# Mutating an antibody Fv against a Chryseobacterium T9SS sorting domain protein

The target was a T9SS type A sorting domain-containing protein from an unclassified Chryseobacterium.

Target sequence: MLSTKENNISHQIKIYPNPVNDIIFIKNGEDIKSFQIVDATGRIVLKETLEKNFINIQQLVSGQYILQIIKSNGTETFKFIKK

Starting Fv, with the heavy chain (HC) and light chain (LC) each numbered sequentially: VH: DVQLQESGPSLVKPSQTLSLTCSVTGDSISYGSWSWIRKFPGNRLEYMGYVGYDGKAYYNPSLKSRISITRDTSKNQYYLDLNSVTTEDTATYYCANVNKGYWGQGTLVTVSA VL: DIVLTQSPATLSVTPGNSVSLSCRASQSVLLMLHWYQQKSHESPRLLIKAADDRMSGIPSRFSGSGSGTDFTLSINSVETEDFGMYFCQQSRSLPYTFGGGTKLEIK

Folding the sequences together gives this model.
């Protein structure tokens, strides 16, 4: 079929906003099972199933984080800044 | 299987401190938020606060400086202290992780002279 | 604080009939509105998370709908085990708040 570049852009999971205050919104997240968030020290700070296309991060302190999204066929990783 | 279990006294005198323990099995309190919630006579529920992954707590402003929520990750337990109680603090107290839908069975605490 | 107003306060129903329970928020909670069931002498049981996401093990006769400020819990063909208290809870803003509850009782 088509090149991976064209289809990856159209169907990639995206998170916004970044930087983010309290809620991370997820675009194209229909196949997500769960997620975890890791802080700059490598500590898992959140680990939950995902029911809707948003994540409440109100409890996180300001800083840099890694969001790992777990799908049925793999994982995707995103960096974000909590304000 | 995740279980939360409240423990502590069922009767506390006015002006004393109400102290409760939540013991958690099947999940780690080292991540997420772990809450205390109470249900007054008449079915009104009040969110009291939580202790977070970093050991810092959030407190409902309605409880002002009377409340303390702490944890001990080595025991996988977290705690509620409510100071200067009155009869209006009589309620069933629950430990909970509301984001995951985990609730303890609840413990009735009566504040009475 | 976000106030959640549940109506009616009491709902009498004959088993087999369907009902709808209302929860209105004083300001938008987006989809961050959750429904609990609480029977006598039991802890609250999460039925619906995030407006319409039914929890594992919850019968399909329970469904949720709504967004923003107006939310509904629907129970199709009420069974005798469904009687008890129902609460909504918002997680948009701290402190999280609960509605005053709807008592579902046998007619």
């Amino acid at each position: 079929m088509l090149s991976t570049k064209e289809n990856n852009i159209s169907h990639q999971i995206k998170i916004y906003p970044n930087p983010v205050n309290d809620i991370i919104f997820i675009k194209n997240g229909e196949d997500i099972k769960s997620f975890q968030i890791v802080d700059a020290t490598g500590r898992i700070v959140l680990k939950e199933t995902l029911e809707k296309n948003f994540i409440n991060i109100q409890q996180l302190v300001s800083g840099q984080y890694i969001l790992q999204i777990i799908k049925s066929n793999g994982t995707e990783t995103f960096k974000f800044i909590k304000k | 299987d995740v279980q939360l279990q409240e423990s502590g006294p069922s009767l506390v005198k006015p002006s004393q401190t109400l102290s409760l323990t939540c013991s958690v099995t099947g999940d780690s309190i080292s991540y997420g938020s772990w809450s205390w919630i109470r249900k007054f006579p008449g079915n009104r529920l009040e969110y009291m606060g939580y202790v977070g992954y970093d050991g810092k707590a959030y407190y409902n402003p309605s409880l002002k400086s009377r409340i303390s929520i702490t944890r001990d990750t080595s025991k996988n337990q977290y705690y509620l202290d409510l100071n200067s109680v009155t009869t209006e603090d009589t309620a069933t107290y629950y430990c909970a992780n509301v984001n995951k839908g985990y609730w303890g069975q609840g413990t009735l605490v009566t504040v009475s002279a | 604080d976000i106030v959640l107003t549940q109506s009616p306060a009491t709902l009498s129903v004959t088993p087999g009939n369907s009902v709808s329970l209302s929860c209105r928020a004083s300001q938008s909670v987006l989809l961050m509105l959750h429904w609990y069931q609480q029977k006598s002498h039991e802890s609250p049981r999460l039925l619906i998370k995030a407006a319409d996401d039914r929890m594992s093990g919850i019968p399909s006769r329970f469904s949720g709908s709504g967004s923003g400020t107006d939310f509904t819990l629907s129970i199709n063909s009420v069974e005798t085990e469904d009687f008890g208290m129902y609460f909504c809870q918002q997680s948009r803003s701290l402190p999280y708040t609960f509605g005053g509850g709807t008592k579902l009782e046998i007619k």

All structures and effects on binding described here were computational predictions, not measurements.

## Trial 1: HC Tyr31Ile and LC Asp53Val

Together, HC Tyr31Ile and LC Asp53Val appeared to boost predicted binding greatly over the starting design. In CDR-H1, Tyr31 had packed against target Ile44, Val45 and Lys47. The smaller, branched isoleucine kept Ile44 and Lys47 but exchanged Val45 for Leu46, making an aliphatic match to a largely aliphatic surface. In CDR-L2, Asp53 had held its negative charge close to target Glu51. Valine still packed against that glutamate, presumably without the repulsion.

Elsewhere, HC Asn99 gained a hydrogen bond to target Glu48, and HC Tyr53 lost its packing against target Arg43. Because the mutations came together, neither could be given the credit alone. Both were carried forward in the running best.

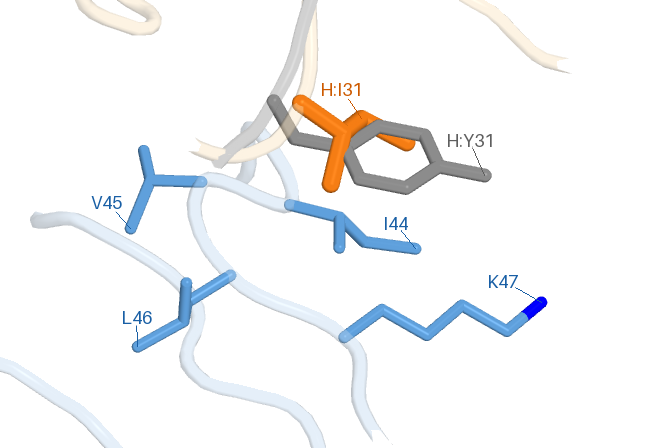
HC Tyr31Ile beside target Ile44, Val45, Leu46 and Lys47, with the old side chain in gray, the new one in orange and target residues in blue. Dashes in these pictures mark polar contacts in a single prediction; the text follows the consensus of the predictions, so the two can differ.

## Trial 2: HC Tyr53Ile

After HC Tyr53Ile, the binder was predicted to bind more loosely than the running best. This CDR-H2 tyrosine had done two jobs: it packed against target Val45 and Leu60, and it hydrogen bonded to target Tyr65 and the backbone of Val61. Isoleucine preserved the packing but had no polar group to continue the hydrogen bonding. A new salt bridge between HC Asp54 and target Arg43 apparently did not make up the difference, and tyrosine was retained.

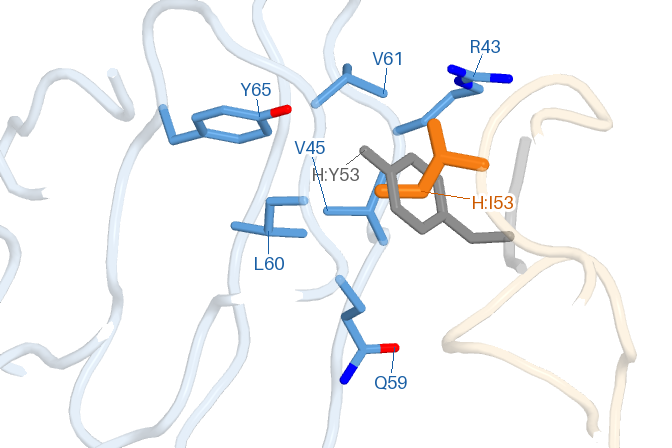
HC Tyr53Ile with target Arg43, Val45, Leu60, Val61 and Tyr65.

## Trial 3: HC Gly32Ser and LC Ala50Val

With HC Gly32Ser and LC Ala50Val, the binder ranked alongside the running best in predicted binding. In CDR-H1, Gly32 had formed a backbone-to-backbone hydrogen bond with target Val45. Serine kept it, as was reasonable for a bond that uses no side-chain atoms. In CDR-L2, valine packed against target Lys52 just as alanine had.

The larger side chains thus found no new partners. Meanwhile, HC Lys100 lost its hydrogen bond to the backbone of target Lys47, and LC Lys49 stopped packing against target Glu51. Neither mutation was carried forward.

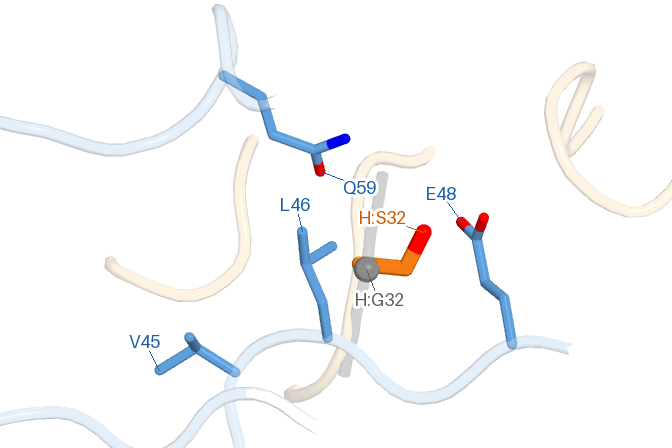
HC Gly32Ser near target Val45, Leu46, Glu48 and Gln59.

## Trial 4: LC Leu30Met

LC Leu30Met appeared to strengthen binding in the prediction. In CDR-L1, Leu30 had only grazed target Ile23 and Phe25, hydrophobic residues on a strand. Methionine packed against both. Its unbranched side chain is longer and more flexible than leucine's, which probably let it reach the patch and settle against it. Since this mutation was made alone, the gain could be assigned to it, and Met30 joined the running best.

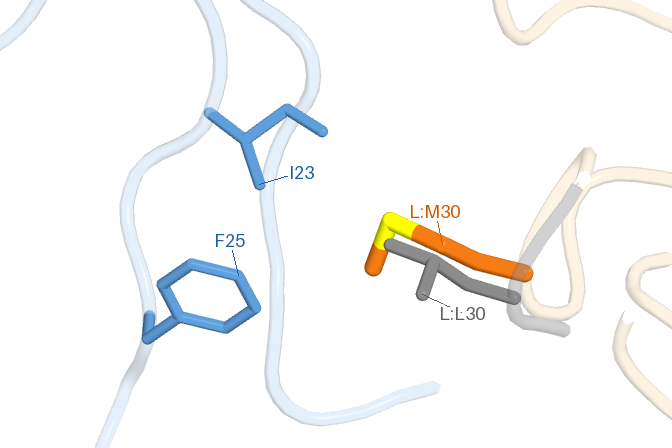
LC Leu30Met beside target Ile23 and Phe25.

## Trial 5: LC Val53Thr

After LC Val53Thr, the binder was expected to bind less tightly. Threonine has nearly the shape of valine, with a hydroxyl in place of one methyl group, and it packed against target Glu51 as valine had. The contacts therefore did not explain the loss. One possibility was that the hydroxyl gave up water at the interface without gaining a hydrogen bond to the target. Valine stayed.

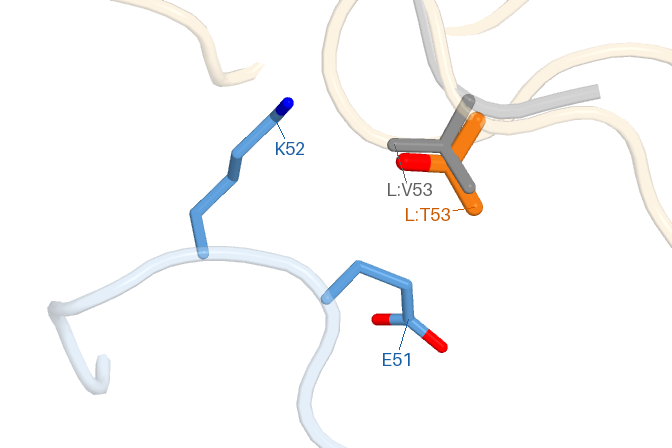
LC Val53Thr near target Glu51 and Lys52.

## Trial 6: HC Tyr53Thr

With HC Tyr53Thr, the binder fell below the running best in predicted binding. Threonine still packed against target Val45, but it lost Leu60 and the hydrogen bonds to Val61 and Tyr65. Although it carried a hydroxyl, its short side chain probably could not place that group where tyrosine had. Across the interface, a backbone hydrogen bond from LC Arg92 to target Asn56 also disappeared. The mutation was not kept.

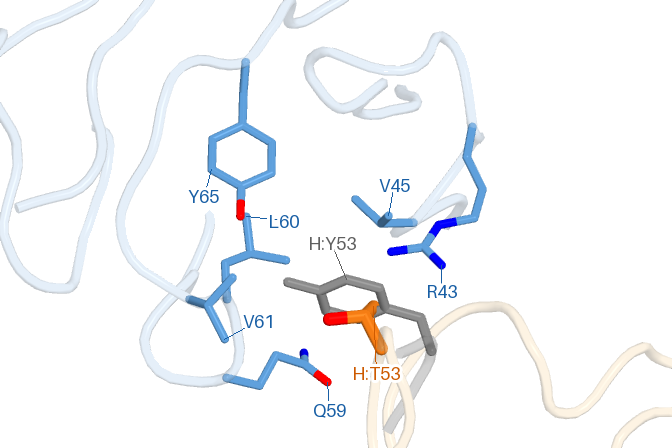
HC Tyr53Thr with target Val45, Leu60, Val61 and Tyr65.

## Trial 7: HC Tyr53Gly

HC Tyr53Gly appeared to compromise predicted binding. Removing the side chain removed tyrosine's packing and hydrogen bonding, and glycine made only a backbone hydrogen bond to target Arg43. Other contacts formed: HC Lys56 packed against target Val61, and the backbones of LC Arg92 and LC Leu94 hydrogen bonded to target Gln58. These scattered additions seemed to be worth less than one well-fitted tyrosine, which remained in the running best.

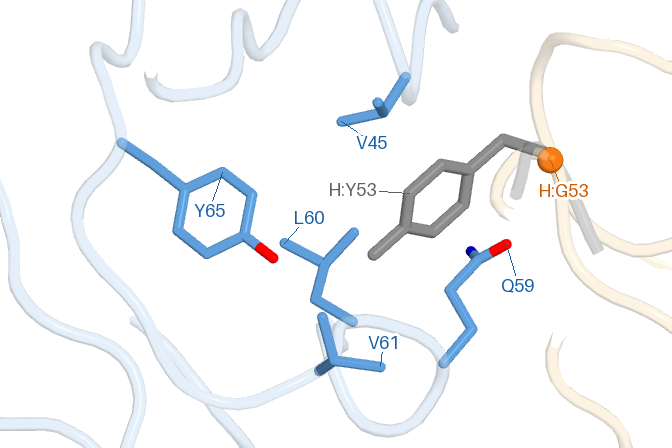
HC Tyr53Gly among target Val45, Gln59, Leu60, Val61 and Tyr65.

## Trial 8: LC Leu94Asp

After LC Leu94Asp, the modelled binding was weaker. In CDR-L3, Leu94 had packed against Gln58 on a target loop, whereas the shorter, charged aspartate made only glancing contact with Gln58 and Gln59. These neutral glutamines offered no opposite charge, so the mutation plausibly gave up packing for little return. LC Tyr96 gained a hydrogen bond to target Gln59, while HC Asn99 lost its bond to target Glu48. Aspartate was not carried forward.

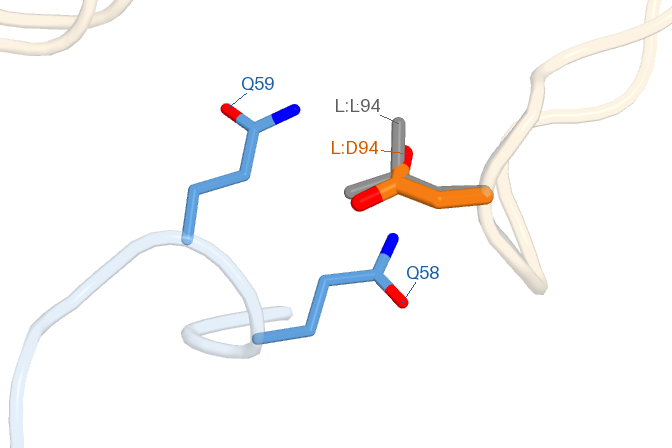
LC Leu94Asp beside target Gln58 and Gln59.

## Trial 9: HC Ile31Phe and LC Asp52Gln

With HC Ile31Phe and LC Asp52Gln, the binder ranked far below the running best in predicted binding. The complex could not be modelled with confidence, so the new contacts were unknown. Beforehand, Ile31 had packed against target Ile44 and Leu46, and Asp52 in CDR-L2 had formed a salt bridge with target Lys52.

Neutral glutamine could not supply that charge pairing, and a rigid phenyl ring may have fitted less well than isoleucine. Either change, or both, could have caused the drop. Neither was kept.

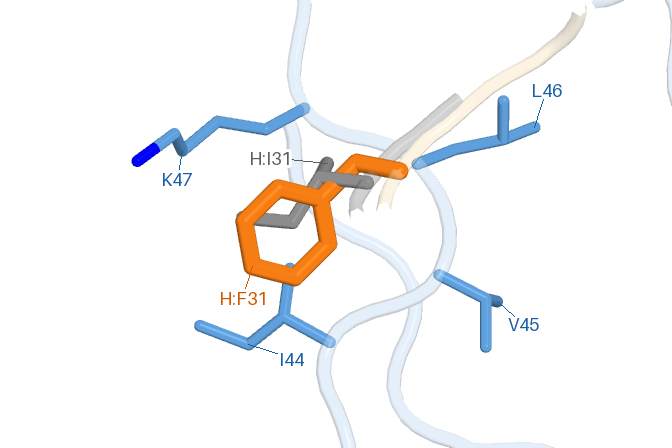
HC Ile31Phe with target Ile44, Val45, Leu46 and Lys47.

## Trial 10: HC Tyr53Arg

HC Tyr53Arg appeared to compromise predicted binding severely, and it left no reliable model of the complex. Arginine is long and can donate hydrogen bonds, but it would have brought a positive charge to the site where tyrosine's ring lay against target Val45 and Leu60. Taken with the isoleucine, threonine and glycine variants, this suggested that the site favored a ring for packing joined to a neutral polar tip reaching target Val61 and Tyr65. Tyrosine was retained.

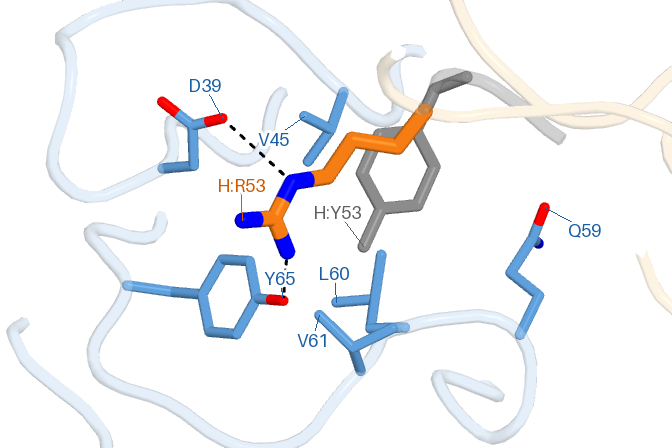
HC Tyr53Arg with target Asp39, Val45, Leu60, Val61 and Tyr65.

## Trial 11: LC Val53Tyr

After LC Val53Tyr, the binder was predicted to hold the target more loosely. Like valine, tyrosine packed against target Glu51, but its extra bulk found no further partner, and LC Arg92 lost its backbone hydrogen bond to target Asn56. With both threonine and tyrosine trailing valine, a compact nonpolar side chain seemed to suit the position best, though the local contacts did not show why. The running best was unchanged.

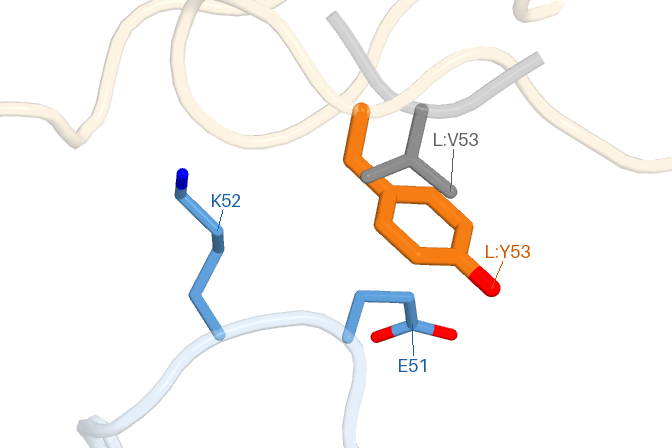
LC Val53Tyr near target Glu51 and Lys52.

## Trial 12: LC Leu94Tyr

With LC Leu94Tyr, the binder rose above the running best in predicted binding. Tyrosine packed against target Gln58, the same partner leucine had used, and the gain came even though HC Asn99 lost its hydrogen bond to target Glu48. A broad ring with a polar tip may have complemented the glutamine better than leucine did, although no new contact confirmed this. Tyr94 was carried forward.

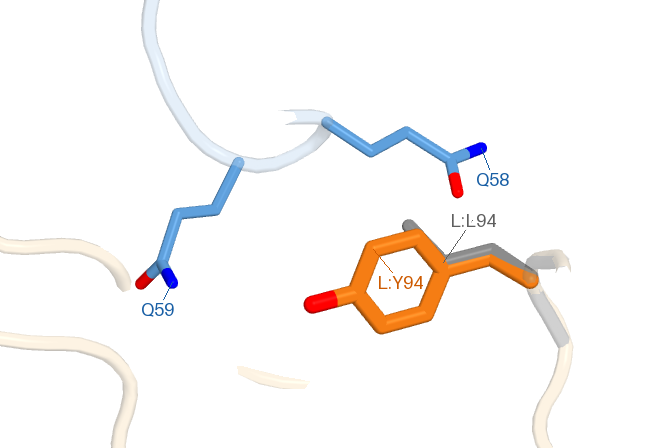
LC Leu94Tyr beside target Gln58 and Gln59.

## Trial 13: LC Asp52Gln and LC Arg92Gln

The pairing of LC Asp52Gln and LC Arg92Gln appeared to weaken predicted binding sharply, and the binder could not be placed confidently on the target. Asp52 had supplied the salt bridge to target Lys52, while Arg92 in CDR-L3 had packed against target Ile23. Glutamine removed the charge at each position and shortened the side chain at 92.

Asp52Gln had also been part of the large drop in trial 9, which made the lost salt bridge a reasonable suspect. It was never tested alone, however, so its role remained an inference. Both mutations were discarded.

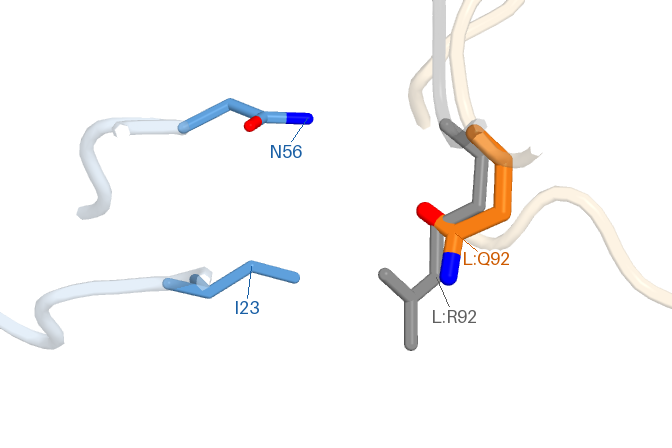
LC Arg92Gln, laid onto the earlier design's pose, with target Ile23 and Asn56.

## Trial 14: LC Tyr94Phe

After LC Tyr94Phe, the binder was expected to bind far more loosely. Phenylalanine lacks only tyrosine's hydroxyl, yet it merely brushed target Gln58 where tyrosine had packed against it. An aromatic ring alone therefore seemed insufficient. The hydroxyl may have helped position the ring, but it had shown no hydrogen bond to the target, and the contacts did not account for so large a loss. Tyrosine stayed.

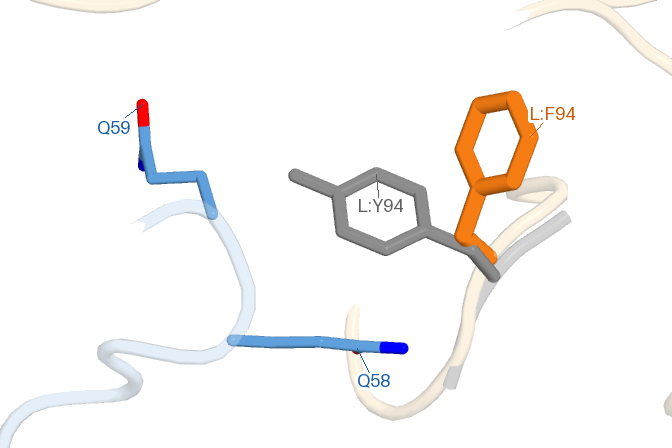
LC Tyr94Phe beside target Gln58 and Gln59.

## Trial 15: LC Tyr94Lys

With LC Tyr94Lys, predicted binding fell far below that of the running best. Lysine kept the packing against target Gln58, and LC Ser91 even gained a backbone hydrogen bond to that residue, so the contacts offered no explanation. As with aspartate earlier, a charge may have been poorly accommodated beside the neutral glutamines. Lysine was not adopted.

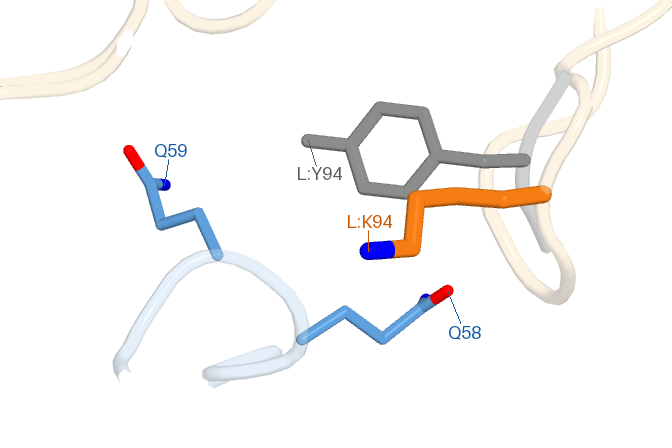
LC Tyr94Lys beside target Gln58 and Gln59.

## Trial 16: LC Tyr94Gly

LC Tyr94Gly appeared to reduce predicted binding, though less severely than phenylalanine or lysine had. Glycine gave up the side-chain packing against target Gln58 and formed a backbone hydrogen bond to it instead, which may have offset part of the loss. The comparison suggested that a poorly matched side chain could cost more here than having none. Tyr94 was retained.

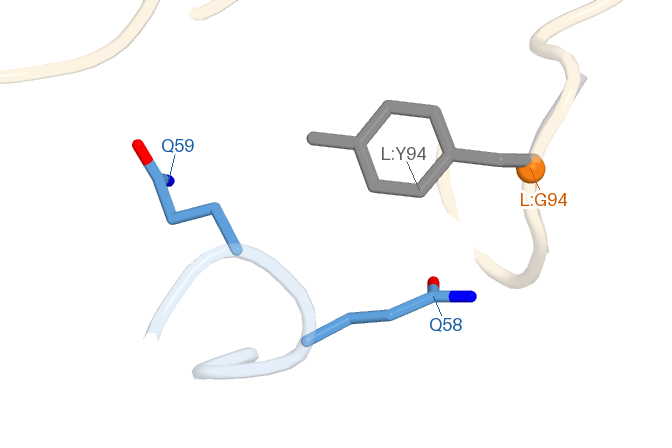
LC Tyr94Gly beside target Gln58 and Gln59.

## The final design

The best design overall emerged from trial 12 and carried HC Tyr31Ile, LC Leu30Met, LC Asp53Val and LC Leu94Tyr. It was predicted to bind far better than the starting Fv, with a confidently modelled interface.

Final sequence: VH: DVQLQESGPSLVKPSQTLSLTCSVTGDSISIGSWSWIRKFPGNRLEYMGYVGYDGKAYYNPSLKSRISITRDTSKNQYYLDLNSVTTEDTATYYCANVNKGYWGQGTLVTVSA VL: DIVLTQSPATLSVTPGNSVSLSCRASQSVMLMLHWYQQKSHESPRLLIKAADVRMSGIPSRFSGSGSGTDFTLSINSVETEDFGMYFCQQSRSYPYTFGGGTKLEIK

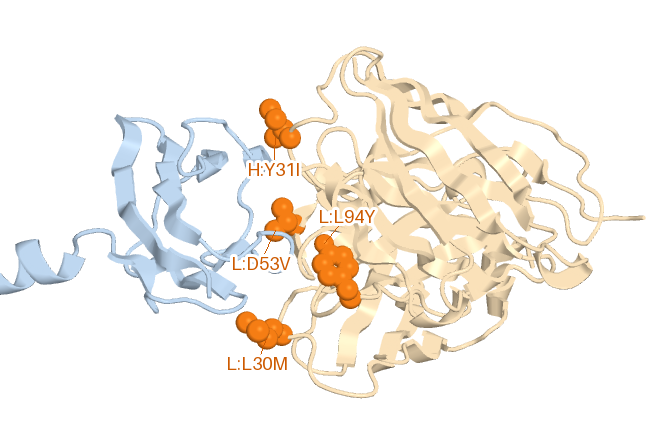
The whole final complex, with the target in pale blue, the binder in pale orange and the side chains that differ from the start as orange spheres.

## What this target wants from a binder

On the heavy chain, the predictions favored tyrosine at HC 53, where it combined packing on target Val45 and Leu60 with hydrogen bonds to Val61 and Tyr65. Nearby, HC Ile31 covered target Ile44, Leu46 and Lys47, although its benefit was never isolated. The backbone of HC Gly32 bonded to target Val45, and HC Ser33 to target Gln59.

On the light chain, they favored a long, flexible hydrophobic side chain at LC 30, where methionine reached target Ile23 and Phe25 while LC Leu31 and Met32 covered target Phe54. Against target Gln58, they favored tyrosine specifically at LC 94. Around target Glu51 and Lys52, the best design paired opposite charges through LC Lys49 and Asp52 and placed a small nonpolar valine at LC 53.

The predictions argued against replacing HC Tyr53, against threonine or tyrosine at LC 53, and against a charge, phenylalanine or glycine at LC 94. With less certainty, because those mutations came in pairs, they also favored keeping the LC Asp52 salt bridge and avoiding a negative charge beside target Glu51.